# Side-chain changes in a minibinder against barrier-to-autointegration factor

The starting design is an 84-residue helical minibinder that rests its third and fourth helices against barrier-to-autointegration factor, a small DNA-binding protein. All structures and effects on binding described here come from computation, not experiment.

Target: MTTSRKHHNFVAEPMGEKPVGSLAGIGEVLGKKVEERGFDKAYVVLGQFLVLKKDDMCGANAKQSRDCFGCLREWCDAFL

Starting design: PMRELRRLFRRYYDLDFEDEAELDEFARELRELSRGASSEIIELVSKFIKQYNKYKAAKSDKEKKDYIGHLRGIHIALKAVILQ

Computed backbone of the complex, before any changes:
Amino acid sequence: MTTSRKHHNFVAEPMGEKPVGSLAGIGEVLGKKVEERGFDKAYVVLGQFLVLKKDDMCGANAKQSRDCFGCLREWCDAFL
Amino acid sequence: PMRELRRLFRRYYDLDFEDEAELDEFARELRELSRGASSEIIELVSKFIKQYNKYKAAKSDKEKKDYIGHLRGIHIALKAVILQ
Repeated sequence: MTTSRKHHNFVAEPMGEKPVGSLAGIGEVLGKKVEERGFDKAYVVLGQFLVLKKDDMCGANAKQSRDCFGCLREWCDAFL
Repeated sequence: PMRELRRLFRRYYDLDFEDEAELDEFARELRELSRGASSEIIELVSKFIKQYNKYKAAKSDKEKKDYIGHLRGIHIALKAVILQ
């Protein structure tokens, strides 16, 4: 499975204060849902990923979760 | 052991990452109090200290802010594991 351009853009640089919508698998609709639950920054999702390495992100389908956590896993390998 | 580590995270639940003195003290206590913790906690602490050392060595404000983002994420993970 090829990774998206969004995935490549995210893993190319430090996380900083990037919005949650910068993550692969999180489009505009899901991003707004996640932000309403308090997850407005990508670093918040990073924190959740580091704890449980979950495939199941609240409000996301299986593909969205897989894409997001695959993106975070690659980012962590490069920067952590 | 875990009692002291939980006390640390209750004290620094809202750690001010822009206050370098506060961050420095937190990092010092974290390193000291995490000895003998579970492998999961030790791994997360190792990641935190690595990023903290990079933050202290960084020469530009941009680099420092980048590392602060990483520290914020790891702090969230540590709070979840330790305060559950």

From binder helix 3, Leu44 lies against target Leu50, while Gln51 touches target Leu80 and hydrogen-bonds to the backbone of target Phe79. From helix 4, Asp66 and His70 meet target Pro14, His70 also contacts target Trp75, and Arg72 forms a salt bridge with target Glu17. Binder Arg72, Ile76, Ala77 and Val81 line the target helix and adjoining loop from Tyr43 to Val51.

Each candidate is made from, and compared with, the best design so far.

## Ile74→Ala

Ile74→Ala, in helix 4, is predicted to be harmful. Isoleucine grazes target Leu50 and Leu80, whereas alanine reaches only Leu50. Although binder Lys47 gains contact with target Leu50, the smaller side chain probably leaves this hydrophobic patch less well filled.

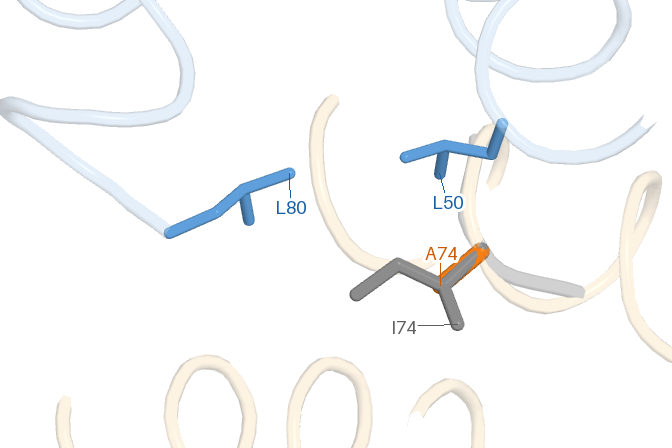
Ile74→Ala beside target Leu50 and Leu80, with the old side chain gray, the new one orange and target residues blue. Dashes in these pictures mark polar contacts in a single prediction; some don't hold up in repeat predictions, and the text doesn't count them.

## Lys50→Tyr + His70→Met + Ala77→Leu

Predicted binding is greatly reduced by Lys50→Tyr + His70→Met + Ala77→Leu. The binder can no longer be placed reliably, so the new contacts are unknown. The original residues touch target Leu80, Pro14 and Trp75, and Gly47 and Leu50, respectively; no single change can be blamed.

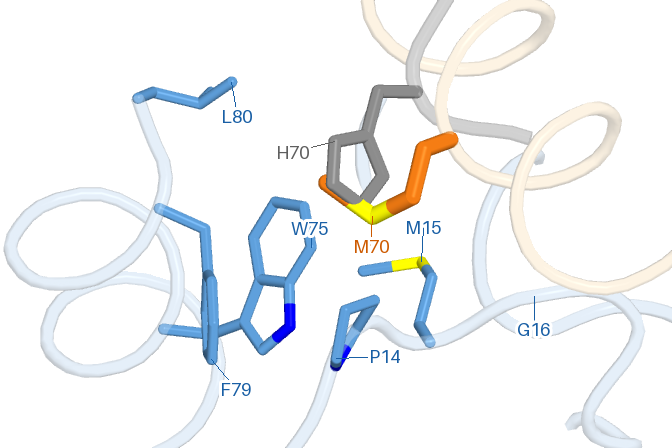
His70→Met with target Pro14, Met15, Gly16, Trp75, Phe79 and Leu80.

## Ala77→Val

Ala77→Val alone is predicted to destabilize the complex severely, leaving no trustworthy binding arrangement. Alanine's methyl group fits against target Gly47 and Leu50. Glycine lets a neighboring helix approach closely, so there is probably no room for branched valine, or for the earlier leucine.

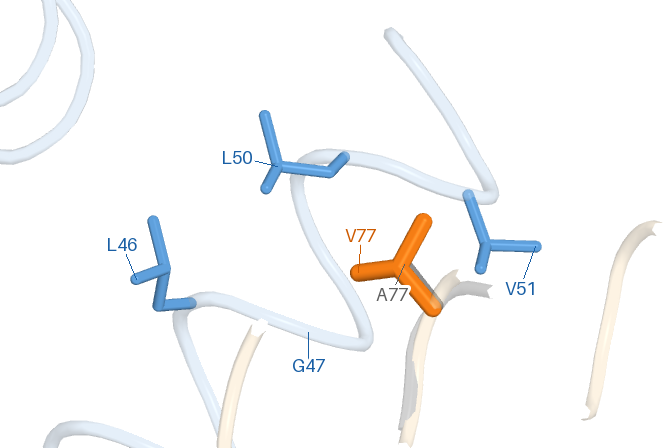
Ala77→Val with target Leu46, Gly47, Leu50 and Val51.

## Gly73→Ile

Gly73→Ile is predicted to be highly damaging, and the binder's position becomes uncertain. One turn from Ala77, this glycine lightly touches target Tyr43, Leu46, Gly47 and Leu50. A bulky side chain here would likely wedge the helices apart.

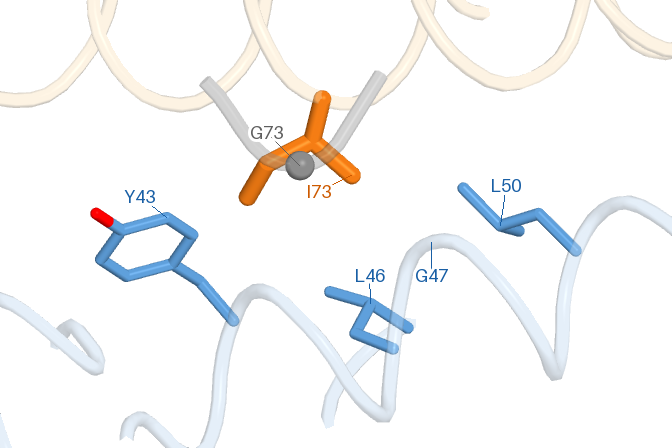
Gly73→Ile with target Tyr43, Leu46, Gly47 and Leu50.

## Ile76→Val

With Ile76→Val, predicted binding is reduced. Isoleucine in helix 4 spans target Tyr43, Val44 and Gly47, but valine retains only Gly47. The extra carbon appears necessary to cover this nonpolar surface.

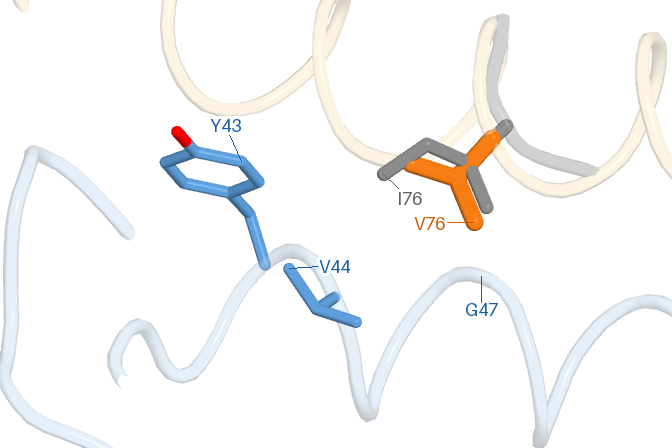
Ile76→Val with target Tyr43, Val44 and Gly47.

## Lys47→Tyr

Lys47→Tyr, in helix 3, is predicted to stabilize the complex and is carried forward. Lysine only brushes target Leu80, while tyrosine rests against both Leu50 and Leu80, plausibly because a broad ring suits two leucines better than a flexible, charged chain. Binder Glu43 also gains a salt bridge with target Lys53, and binder Asp66 reaches target Gly16.

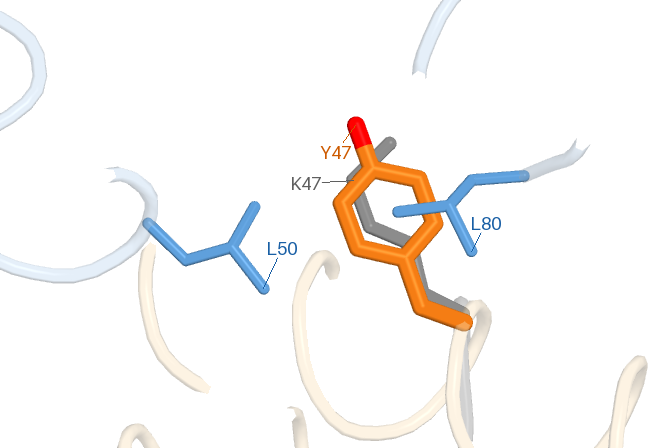
Lys47→Tyr with target Leu50 and Leu80.

## Tyr47→Ile + His70→Phe

Tyr47→Ile + His70→Phe is predicted to be very harmful, and no dependable pose emerges. It removes the ring covering target Leu50 and Leu80, along with a histidine that now hydrogen-bonds to the backbone of target Met15. Phenylalanine's side chain cannot make that bond, but either change could be responsible.

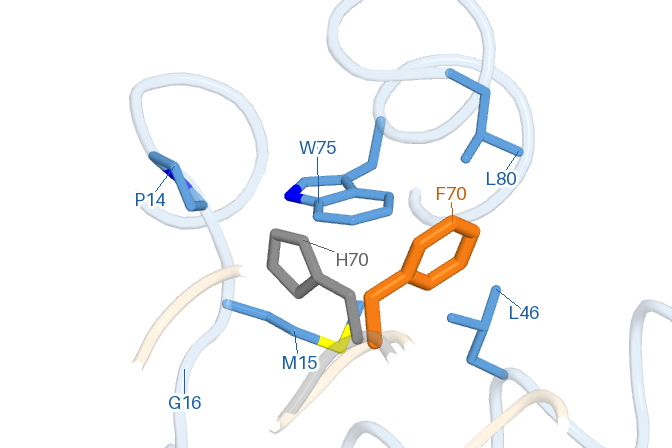
His70→Phe with target Pro14, Met15, Gly16, Leu46, Trp75 and Leu80.

## Lys65→Arg + Asp66→Gly + Tyr67→Trp

Together, Lys65→Arg + Asp66→Gly + Tyr67→Trp are predicted to destabilize the complex. In helix 4, Arg65 newly grazes target Gly16 and Trp67 gains target Phe79. However, Gly66 gives up aspartate's close fit against target Pro14 and Gly16, and binder Tyr47 loses target Leu50. The losses seem to outweigh the gains.

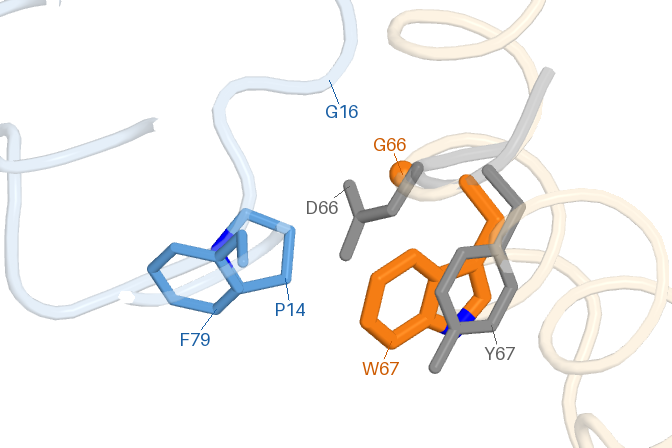
Asp66→Gly and Tyr67→Trp with target Pro14, Gly16 and Phe79.

## Ser39→Pro + Glu43→Arg

Ser39→Pro + Glu43→Arg is predicted to be advantageous, and both changes are kept. The contacts do not explain this: position 39 has no lasting target contact either way, and Arg43 replaces a salt bridge to target Lys53 with a nearby like charge. Proline might steady the start of helix 3, but neither change is tested alone.

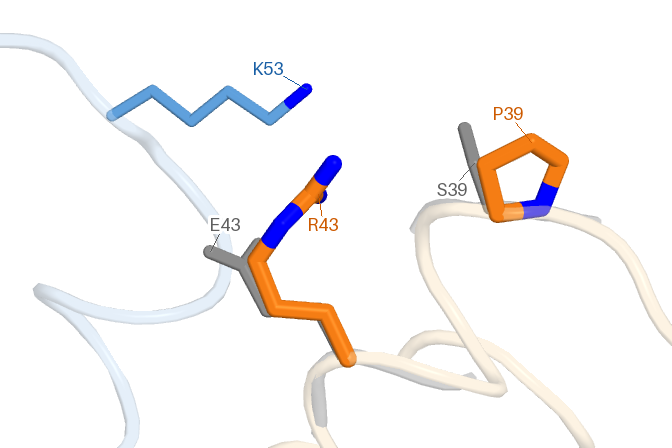
Ser39→Pro and Glu43→Arg with target Lys53.

## His70→Asn

His70→Asn is predicted to destabilize the complex strongly. Asparagine keeps contact with target Trp75 but loses Pro14 and the backbone hydrogen bond to Met15; binder Leu44 also loses target Leu50. The site seems to need histidine's combination of a flat ring and hydrogen-bonding nitrogens, which methionine and phenylalanine also lack.

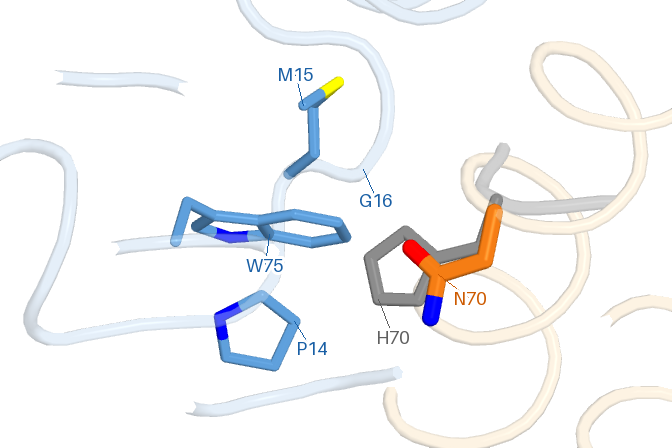
His70→Asn with target Pro14, Met15, Gly16 and Trp75.

## Asp66→Gly

On its own, Asp66→Gly is predicted to be damaging. Close contact with target Pro14 and Gly16 fades to a light touch. Removing the side chain probably loosens the fit against this loop, and glycine may also weaken helix 4.

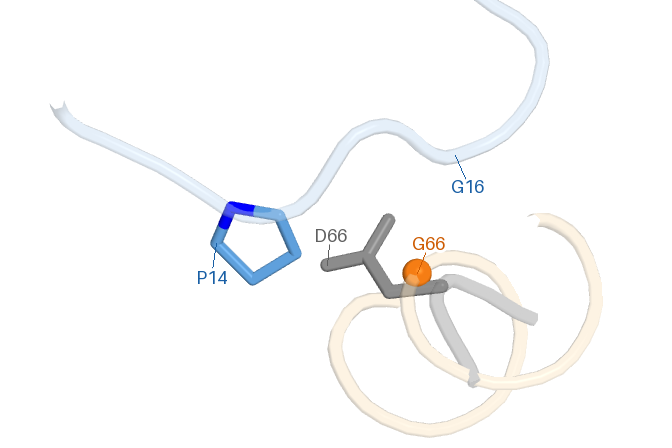
Asp66→Gly with target Pro14 and Gly16.

## Asp61→Ala + Asp66→Gly + Tyr67→Trp

Predicted binding is reduced with Asp61→Ala + Asp66→Gly + Tyr67→Trp. Position 61 stays off the interface. Trp67 gains target Pro14 and Phe79, and binder His70 also reaches Phe79. Yet Gly66 only skims the loop, while binder Tyr47 and Lys50 lose target Leu50 and Leu80, respectively. The added contacts apparently cannot offset a glycine already unfavorable alone.

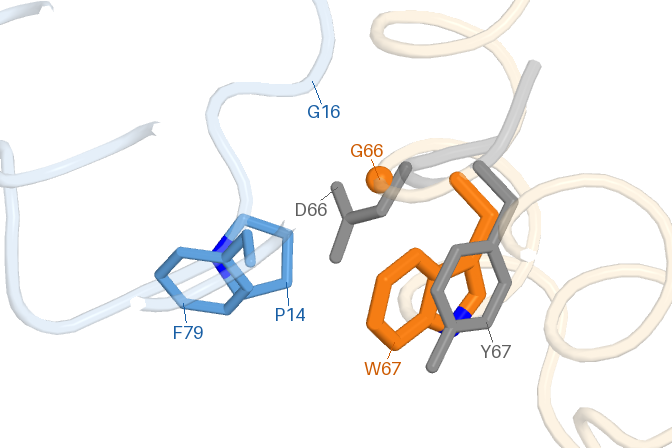
Asp66→Gly and Tyr67→Trp with target Pro14, Gly16 and Phe79.

## Tyr67→Trp

Tyr67→Trp by itself leaves predicted binding essentially unchanged and is not adopted. Tyrosine has no persistent target contact here, and tryptophan only grazes target Pro14. This points to Gly66 as the likelier liability in the earlier combinations.

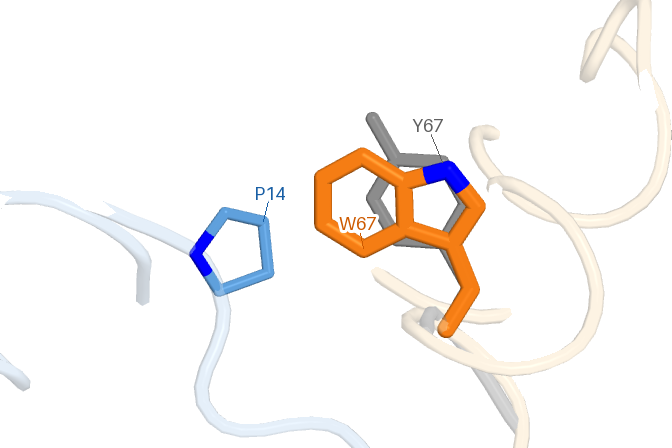
Tyr67→Trp with target Pro14.

## Tyr47→Phe + Lys50→Phe + Lys54→Val

Tyr47→Phe + Lys50→Phe + Lys54→Val is predicted to be helpful and becomes the best design so far. Phe47 keeps target Leu50 and Leu80, suggesting that tyrosine's hydroxyl is dispensable. Phe50 trades lysine's firmer contact with target Leu80 for light contact with Phe79 and Leu80, and Val54 loses a faint one with Phe79. Binder His70 adds a hydrogen bond to the backbone of target Gly16. That bond, or less charge beside a hydrophobic patch, may contribute, but the individual changes are not separated.

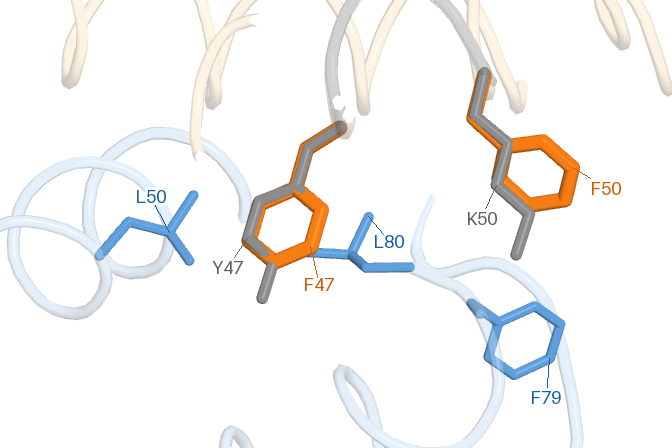
Tyr47→Phe and Lys50→Phe with target Leu50, Phe79 and Leu80.

## Glu40→Asp + Leu44→Tyr + Val81→Trp

The combination Glu40→Asp + Leu44→Tyr + Val81→Trp is predicted to be harmful. Tyr44 keeps leucine's contact with target Leu50 and adds hydrogen bonds to its backbone and to target Lys53, but binder Phe47 loses Leu50. Asp40 no longer brushes target Leu52, and Trp81, like valine, only grazes target Val51. Tyrosine may crowd out Phe47, though the cause is unresolved.

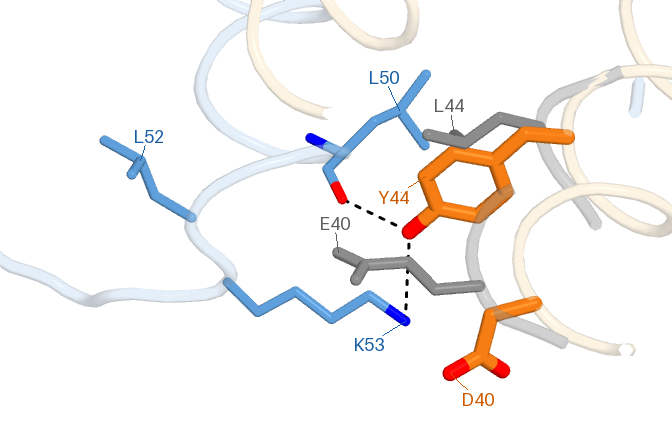
Glu40→Asp and Leu44→Tyr with target Leu50, Leu52 and Lys53.

## Ile76→Thr

Ile76→Thr is predicted to destabilize the complex. Threonine holds none of isoleucine's contacts with target Tyr43, Val44 and Gly47. Like valine, it is probably too short, and its hydroxyl is a poor match for this surface.

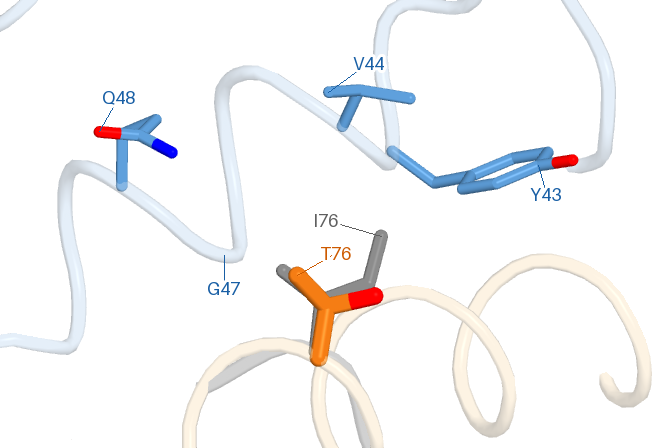
Ile76→Thr with target Tyr43, Val44, Gly47 and Gln48.

## Arg72→Ile

Predicted binding is reduced by Arg72→Ile. Isoleucine still contacts target Tyr43 but cannot form the salt bridge with target Glu17, a likely cause. Binder His70 gains contact with target Met15 but loses its bond to Gly16, and binder Ile76 loses target Tyr43.

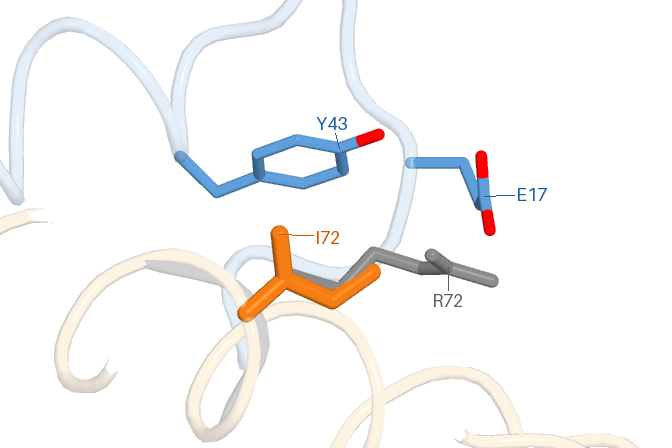
Arg72→Ile with target Glu17 and Tyr43.

## The final design

The best design overall carries Ser39→Pro + Glu43→Arg + Lys47→Phe + Lys50→Phe + Lys54→Val, all in helix 3. Its predicted binding is greatly improved over the start, and its interface is modelled with confidence.

Final design: PMRELRRLFRRYYDLDFEDEAELDEFARELRELSRGASPEIIRLVSFFIFQYNVYKAAKSDKEKKDYIGHLRGIHIALKAVILQ

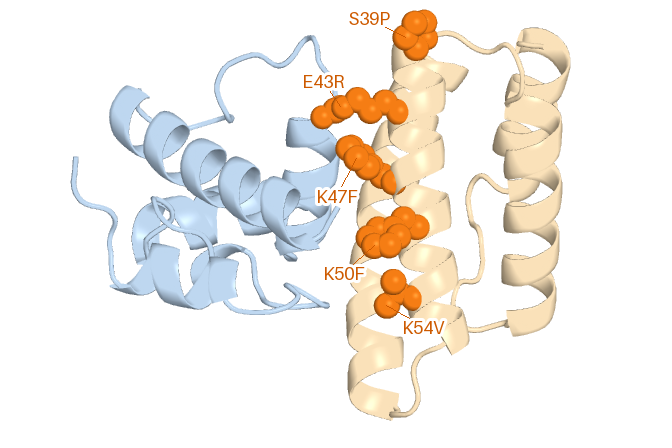
The final complex, with the target pale blue, the binder pale orange and side chains that differ from the start as orange spheres.

## What the target wants from a binder

Along the target helix around Gly47, the predictions favor a close fit: glycine at binder position 73 and alanine at 77, flanked by full-length isoleucines at 74 and 76. At the target loop from Pro14 to Glu17, they favor Asp66 for packing, His70 for ring contact and backbone hydrogen bonds, and Arg72 for the salt bridge. Over target Leu50 and Leu80, they favor an aromatic ring at binder position 47. Binder Leu44 and Gln51 also remain in the interface, though neither is tested alone, and the other retained changes are supported only in combination.

The predictions argue most strongly against added bulk at binder positions 73 and 77 and against replacing His70. They also disfavor shortening 66, 74 or 76 and removing the charge at 72, and extra contacts elsewhere do not reliably compensate for such losses.